Scientist: The surface this binder covers, on a tail terminator protein from Alphaproteobacteria, is mostly beta strands, with acidic side chains scattered among nonpolar ones.

The target is: MADKREQILVRLVEIAEAIPGIKTVERNPGQLDETVLPAIVILDADETADDADPGGPRGRPPFAPRRVGMTPEIYLMALAPTPEPGESSSAKLGPLINGMRAQFVKAVLTDASLREIVGTNGDIRYEGCATALARGRSMEAEMGVSFTFSYMLKPSDL

The starting binder, 63 residues long, is: RRLFFNRERRYRFLYGLFGMKIRRRVGWTPEIQRELERFLDRYLDSGSVYKLFERLVRRLRRR

Co-folded model of the target and the binder:
């Protein structure tokens, strides 16, 4: 039995790689060149154990399973096509990045393998997204997408 | 052109996400904006930032 955090992150990469039109998927890159867009970037980021489940009046044994929440940082990134004459450079960026968002979020929230990994007592929660579209000088769109993956952490799984 | 994934990008990510959640659940004033900025200055690197953010929202709603 393998580490659930690693299994989830590996599966997120696989899900991203399966989305039509994605040129590049990278895990934990320091940087990307814009020529590799459209891309999905997955940063491992944080895993946090719940701080408050004492297991009763006497507290919790140090080896007991802990519920954790994991919040990878995921970026959807694209270049807009060259605009037509008279067209705003941003006219196509919104639909493009929103399309990527719809496909990726749907794929994550409906993935049977992710559901199995987090388990019966686990959860996959969409936290939201934050969009940054280019203004004036840039043809780029970027969207941060956030999920919390909740699962039990057992020493025997590590 | 090179795109970097650093602390500044994490700040923008969380500021955007949490700012939208506050606007919808509490409201948006210059004072509330400063509260979010102080929160992120203190907790940006915390693994519990989402949980701590929910505490912030509850505090702001009691006002």
């Amino acid at each position: 039995m393998a580490d659930k955090r690693e299994q989830i992150l590996v599966r997120l990469v696989e899900i991203a790689e399966a989305i039509p039109g994605i040129k590049t998927v990278e895990r934990n890159p320091g940087q990307l060149d814009e020529t590799v867009l459209p891309a999905i970037v997955i940063l491992d980021a944080d895993e946090t154990a719940d701080d408050a489940d004492p297991g009763g009046p006497r507290g919790r044994p140090p080896f007991a399973p802990r519920r954790v929440g994991m919040t990878p940082e995921i970026y959807l990134m694209a270049l807009a096509p060259t605009p037509e004459p008279g067209e705003s450079s941003s006219a196509k960026l919104g639909p493009l990045i929103n399309g990527m968002r719809a496909q990726f979020v749907k794929a994550v929230l409906t993935d049977a393998s992710l559901r199995e990994i987090v388990g019966t007592n686990g959860d996959i929660r969409y936290e939201g997204c934050a969009t940054a579209l280019a203004r004036g000088r840039s043809m780029e769109a970027e969207m941060g997408v956030s999920f919390t993956f909740s699962y039990m952490l057992k020493p025997s799984d590590l | 052109r090179r795109l970097f994934f650093n602390r500044e990008r994490r700040y923008r990510f969380l500021y955007g996400l949490f700012g939208m959640k506050i606007r919808r659940r509490v409201g948006w004033t210059p004072e509330i904006q400063r509260e979010l900025e102080r929160f992120l200055d203190r907790y940006l690197d915390s693994g519990s930032v989402y949980k701590l953010f929910e505490r912030l929202v509850r505090r702001l709603r009691r006002r």

How does it sit there?

Colleague: A short strand near its N-terminus runs along the edge of the site, its first helix lies across the target's strands, and its third helix and the preceding loop add further contacts. Every structure and binding effect here comes from computation, not measurement.

Scientist: Take Gln33Glu, in the binder's second helix, where the glutamine has no lasting contact with the target. Would this mutant be expected to bind less well?

Colleague: No, it is predicted to bind about as well. Glutamate makes no lasting contact either, so the added charge probably lies too far away to matter. The starting design remains the current lead.

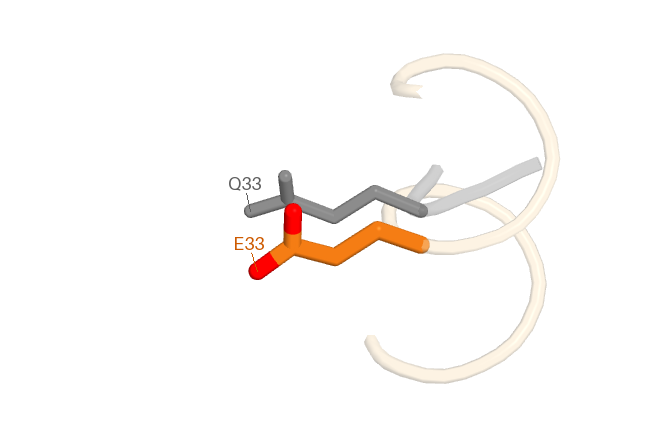
Gln33Glu, with no target residue near enough to draw; close-ups show the old side chain in gray, the new one in orange and target residues in blue. Dashes in these pictures mark polar contacts in a single prediction; a bond that most other predictions lack is treated as absent in the text.

Scientist: How does Leu3Ala with Arg10Met stack up? Leu3, in the binder's strand, shares a backbone hydrogen bond with target Leu32 and rests against Leu37, Met77 and Glu140. Arg10, in the first helix, forms salt bridges with target Asp46 and Glu73.

Colleague: Behind the current lead in predicted binding, and it cannot be placed reliably on the target. It gives up both nonpolar bulk and a positive charge, and either loss could be responsible.

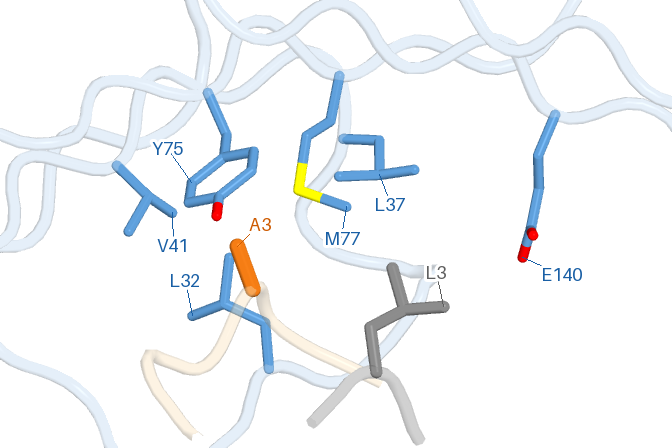
Leu3Ala overlaid on the earlier pose, with target Leu32, Leu37, Met77 and Glu140.

Scientist: The binder's Arg1 has a backbone hydrogen bond with target Glu34 and a salt bridge with Glu140, while its Met20, in the first helix, touches nothing consistently. Is Arg1Lys with Met20Gln an upgrade or a downgrade?

Colleague: A predicted upgrade, so this becomes the current lead. Lys1 keeps the arginine's contacts, Gln20 hydrogen-bonds to the backbone of target Cys129, and the binder's Arg9 now lies against target Glu142. The new hydrogen bond may help, but the two mutations' effects cannot be separated.

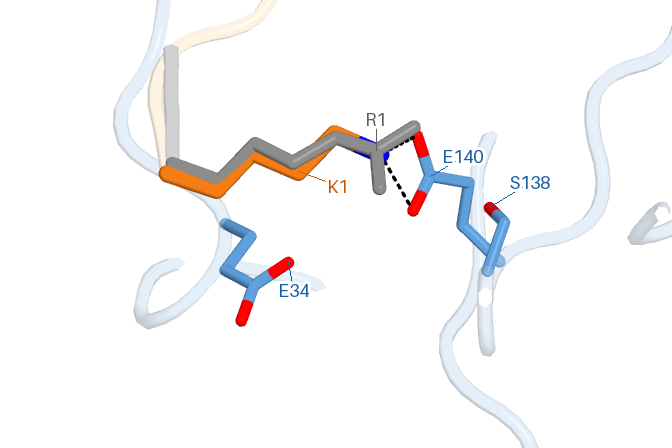
Arg1Lys, with target Glu34, Ser138 and Glu140.

Scientist: If we make Arg10Ile, replacing the binder's partner for target Asp46 and Glu73, are we expected to lose affinity?

Colleague: Yes, predicted affinity falls steeply, and no dependable pose emerges. Isoleucine, like methionine earlier, cannot form salt bridges, and it would probably leave those carboxylates facing a greasy side chain.

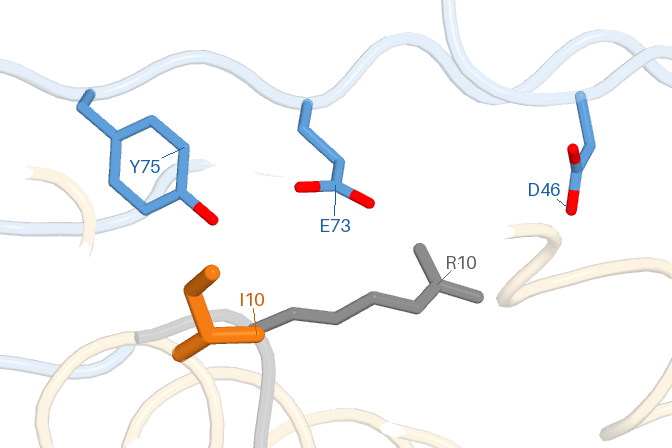
Arg10Ile, with target Asp46, Glu73 and Tyr75.

Scientist: Is Lys1Asn with Lys21Arg worth synthesizing, if I go by predicted affinity? The binder's Lys1 contacts target Glu34 and Glu140. In the current lead, the first helix's Lys21 forms a salt bridge with target Glu127 and hydrogen-bonds to its backbone.

Colleague: No, it is expected to bind far worse, and its placement is uncertain. Asparagine removes the charge facing Glu140, while arginine keeps a charge but changes its shape. Either could contribute.

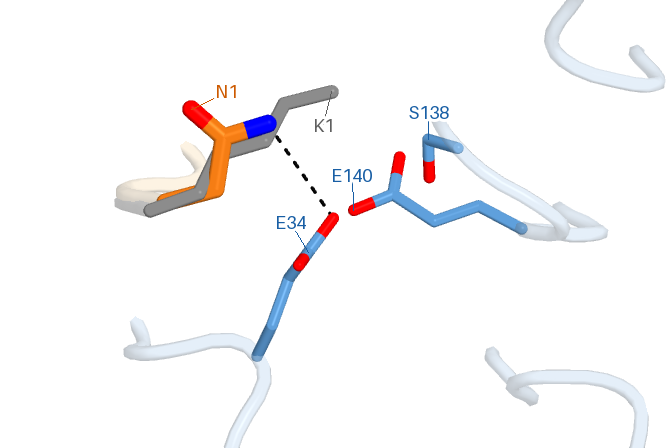
Lys1Asn, with target Glu34, Ser138 and Glu140.

Scientist: True or false: Gln20Phe, at the binder residue that hydrogen-bonds to the backbone of target Cys129, is predicted to weaken binding.

Colleague: True, predicted binding is much weaker, with no trustworthy pose. A phenyl ring cannot supply that hydrogen bond. The original methionine made none either, though, so the ring's rigid bulk may be an additional problem.

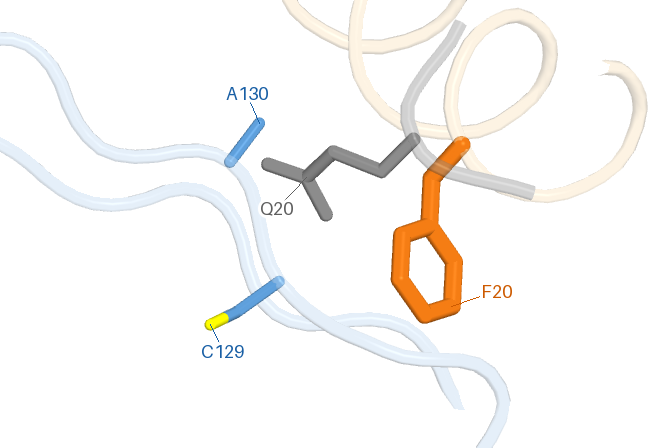
Gln20Phe, with target Cys129 and Ala130.

Scientist: Would Lys1Tyr with Leu17Met be expected to bind less well than the current lead? Lys1 pairs with target Glu140, and Leu17, in the first helix, sits against target Gly128.

Colleague: Yes, less well in the prediction, and the binding geometry is unresolved. Tyrosine lacks the positive charge, and flexible methionine may fit less snugly over the glycine, but neither can be singled out.

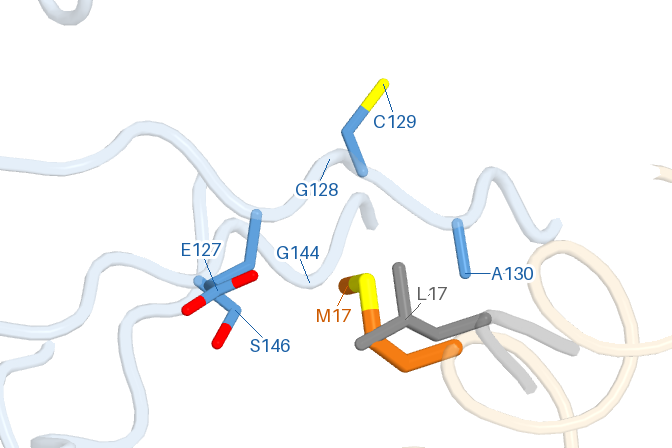
Leu17Met, with target Glu127, Gly128, Cys129, Ala130, Gly144 and Ser146.

Scientist: How does Leu3Ala compare on its own? In the current lead, that leucine bonds to the backbone of target Leu32 and nestles against Glu34, Leu37 and Met77.

Colleague: Far behind in predicted binding, with no reliable pose. Alanine could still make the backbone bond, so the likely cause is the lost side chain, which fills the nonpolar space beside Leu37 and Met77.

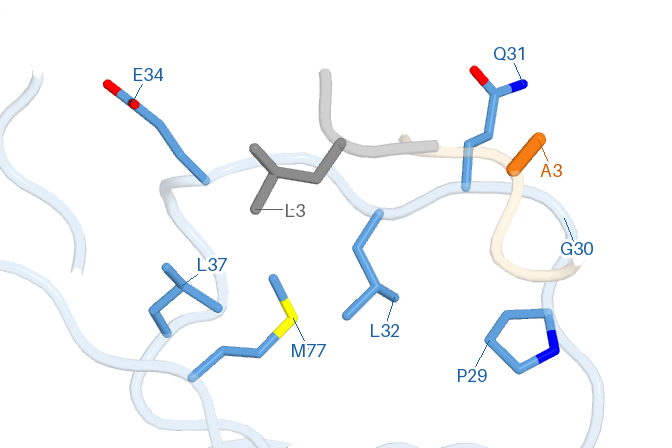
Leu3Ala overlaid on the earlier pose, with target residues including Leu32, Glu34, Leu37 and Met77.

Scientist: The binder's Phe4, in its strand, lies against target Gln31, and its Lys21 holds target Glu127. Is Phe4Leu with Lys21Pro an upgrade or a downgrade?

Colleague: A large predicted downgrade, and the mutant finds no convincing position. Proline removes the charge and tends to disrupt helices, while leucine offers Gln31 no flat ring. Both may play a part.

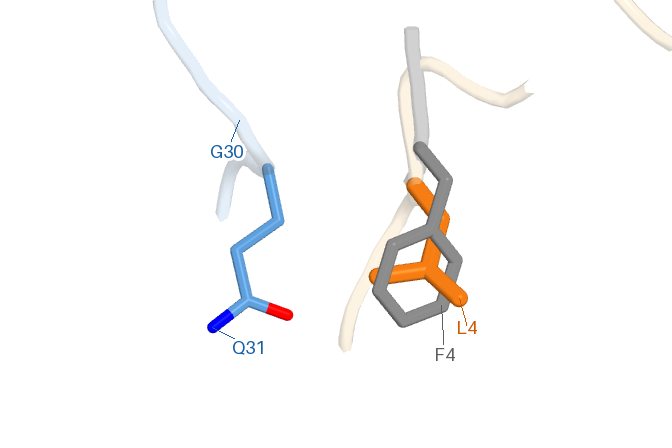
Phe4Leu, with target Gly30 and Gln31.

Scientist: If we make only Lys21Asn, changing the side chain that meets target Glu127, do we lose predicted affinity?

Colleague: Yes, computed affinity drops. Asn21 keeps no stable contact with the target. It is neutral and probably too short to reach the glutamate, whereas lysine engages both its carboxylate and its backbone.

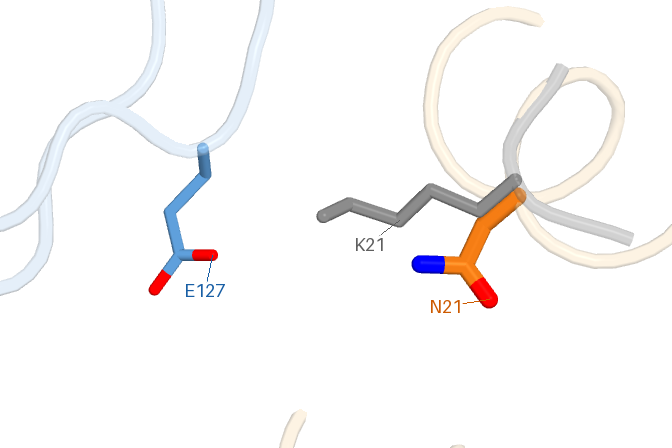
Lys21Asn, with target Glu127.

Scientist: Is Lys1Thr worth making? The lysine has that backbone bond to target Glu34 and the salt bridge to Glu140.

Colleague: No, it is predicted to bind worse. Thr1 keeps the backbone bond and adds a hydrogen bond to Glu34, but the Glu140 salt bridge is gone. The charge seems to be worth more, which also fits the asparagine and tyrosine mutants.

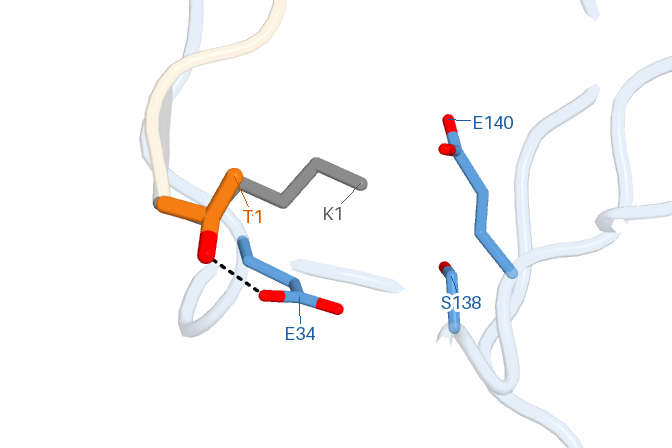
Lys1Thr, with target Glu34, Ser138 and Glu140.

Scientist: True or false: Phe4Trp, enlarging the binder's ring beside target Gln31, is expected to make it a weaker binder.

Colleague: True, as modelled. Trp4 still lies against Gln31, while the binder's Arg9 loses its close packing with target Glu142. The larger ring may nudge the binder, though the contacts explain this only partly.

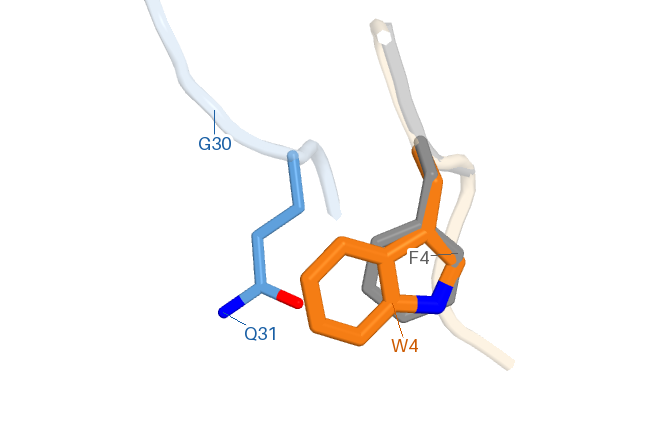
Phe4Trp, with target Gly30 and Gln31.

Scientist: The binder's Ser48, in the loop before its third helix, only grazes the target's Thr48. Would Ser48Asn be expected to bind less well?

Colleague: No, it is predicted to bind better, and it becomes the current lead. Asn48 rests properly against the threonine. Its slightly larger side chain plausibly closes a gap while staying polar.

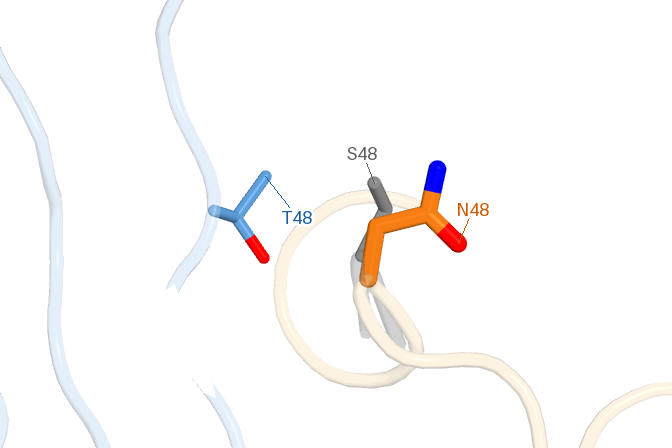
Ser48Asn, with target Thr48.

Scientist: How does Arg9Tyr stack up? This arginine in the first helix lies against target Tyr75 and Glu142 and forms a salt bridge with the latter.

Colleague: Far behind the current lead in predicted binding, with its position left uncertain. Tyrosine might touch Tyr75, but it cannot balance the charge on Glu142, and that is probably the cost.

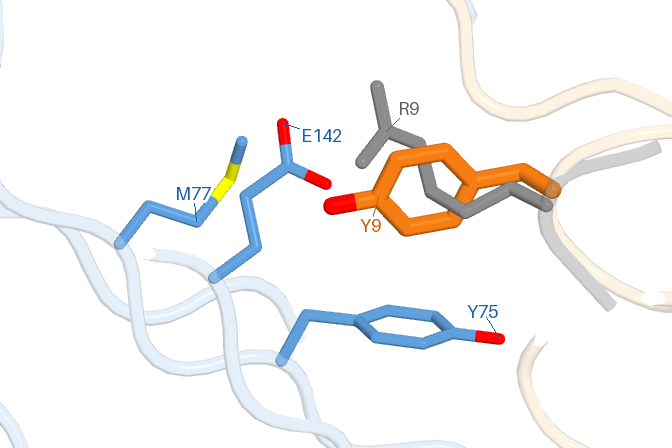
Arg9Tyr, with target Tyr75, Met77 and Glu142.

Scientist: And Arg9His, at that same spot against target Tyr75 and Glu142: upgrade or downgrade?

Colleague: A large downgrade in predicted binding. His9 touches both residues and hydrogen-bonds to Glu142, but the salt bridge disappears, and the binder's Lys21 no longer lies closely against target Glu127. Histidine is mostly uncharged at neutral pH, and its hydrogen bond appears to be a poor substitute.

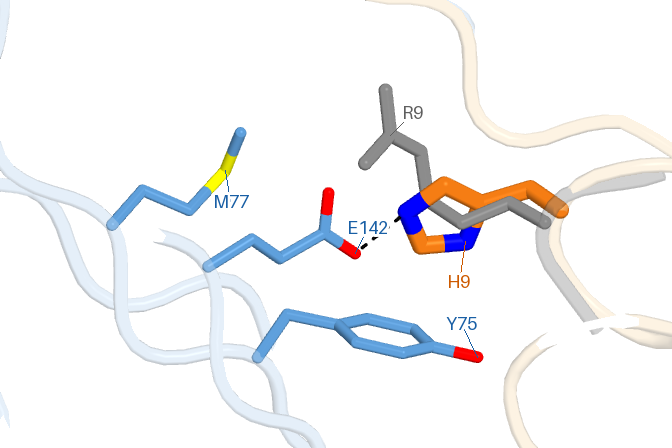
Arg9His, with target Tyr75, Met77 and Glu142.

Scientist: Arg55, in the binder's third helix, forms a salt bridge with target Asp51 in the starting design but just brushes it in the current lead. If we make Arg55Glu, are we expected to lose affinity?

Colleague: No, we are predicted to gain it, and this mutant becomes the current lead. Glu55 has no persistent target contact, so the contacts don't explain the gain. Perhaps an acid steadies this positively charged helix, but that is conjecture.

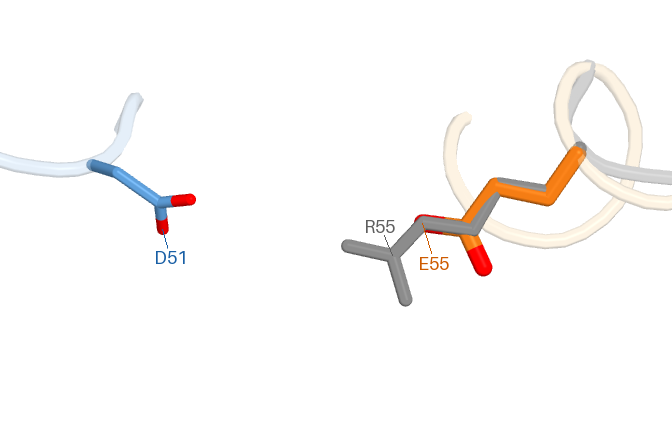
Arg55Glu, with target Asp51.

Scientist: Is Arg9Leu with Leu17Gln worth synthesizing? Arg9 meets target Tyr75 and Glu142, and Leu17 covers target Gly128.

Colleague: No, its predicted binding is far worse, and it adopts a different pose. Leu9 touches target Tyr75, Ala130, Thr131, Ala132, Glu142 and Met143, while Gln17 only skims Thr71, Pro72 and Ser146. Losing the salt bridge fits the other Arg9 mutants, though a polar residue replacing Leu17 may also contribute.

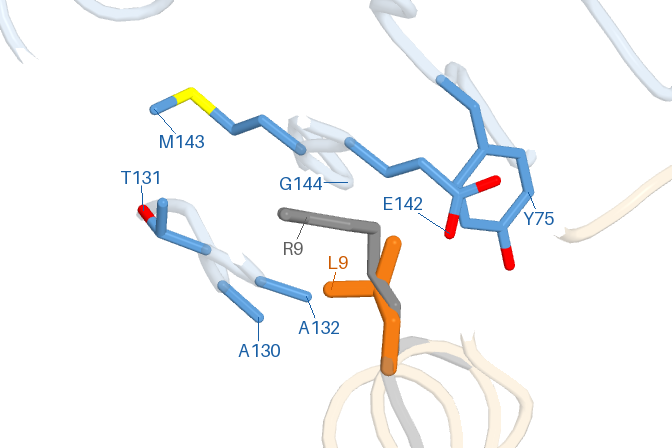
Arg9Leu, with the old binder overlaid on the new pose, and target residues including Tyr75, Ala130, Glu142 and Met143.

Scientist: Which design comes out best overall?

Colleague: The one carrying Arg1Lys, Met20Gln, Ser48Asn and Arg55Glu. It is predicted to bind far better than the start, with a confidently modelled interface.

Its sequence is: KRLFFNRERRYRFLYGLFGQKIRRRVGWTPEIQRELERFLDRYLDSGNVYKLFEELVRRLRRR

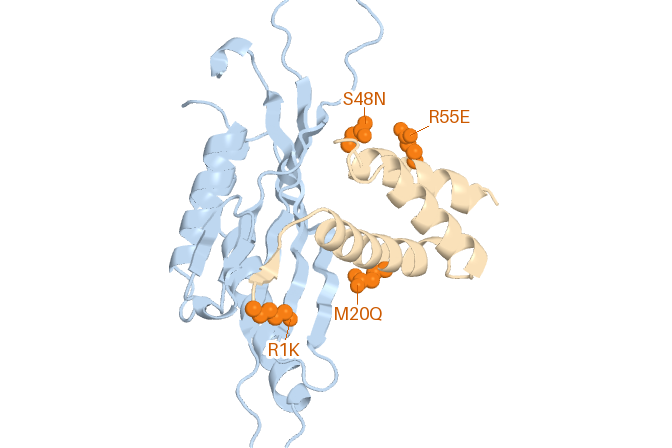
The final complex, with the target in pale blue, the binder in pale orange and side chains that differ from the start as orange spheres.

Scientist: So what does this target want from a binder?

Colleague: The predictions favor long, positively charged side chains facing its acids: the binder's Lys1 at Glu140, Arg9 at Glu142, Arg10 at Asp46 and Glu73, and Lys21 at Glu127. Charge isn't needed everywhere, since the marginal Arg55 is better as glutamate.

They also favor well-fitted nonpolar residues, with the binder's Leu3 against Leu37 and Met77 and its Phe4 against Gln31. Its Phe5 and Phe13 make broad contacts around target Tyr75, but neither is tested by mutation, and Leu17 is never changed alone. Toward the edges, polar amides do well: the binder's Gln20 at the Cys129 backbone and its Asn48 against target Thr48.

The changes to avoid, by these predictions, are neutralizing the binder's positions 1, 9, 10 or 21, even in exchange for a hydrogen bond, shrinking Leu3, enlarging Phe4, and putting a bulky ring at position 20.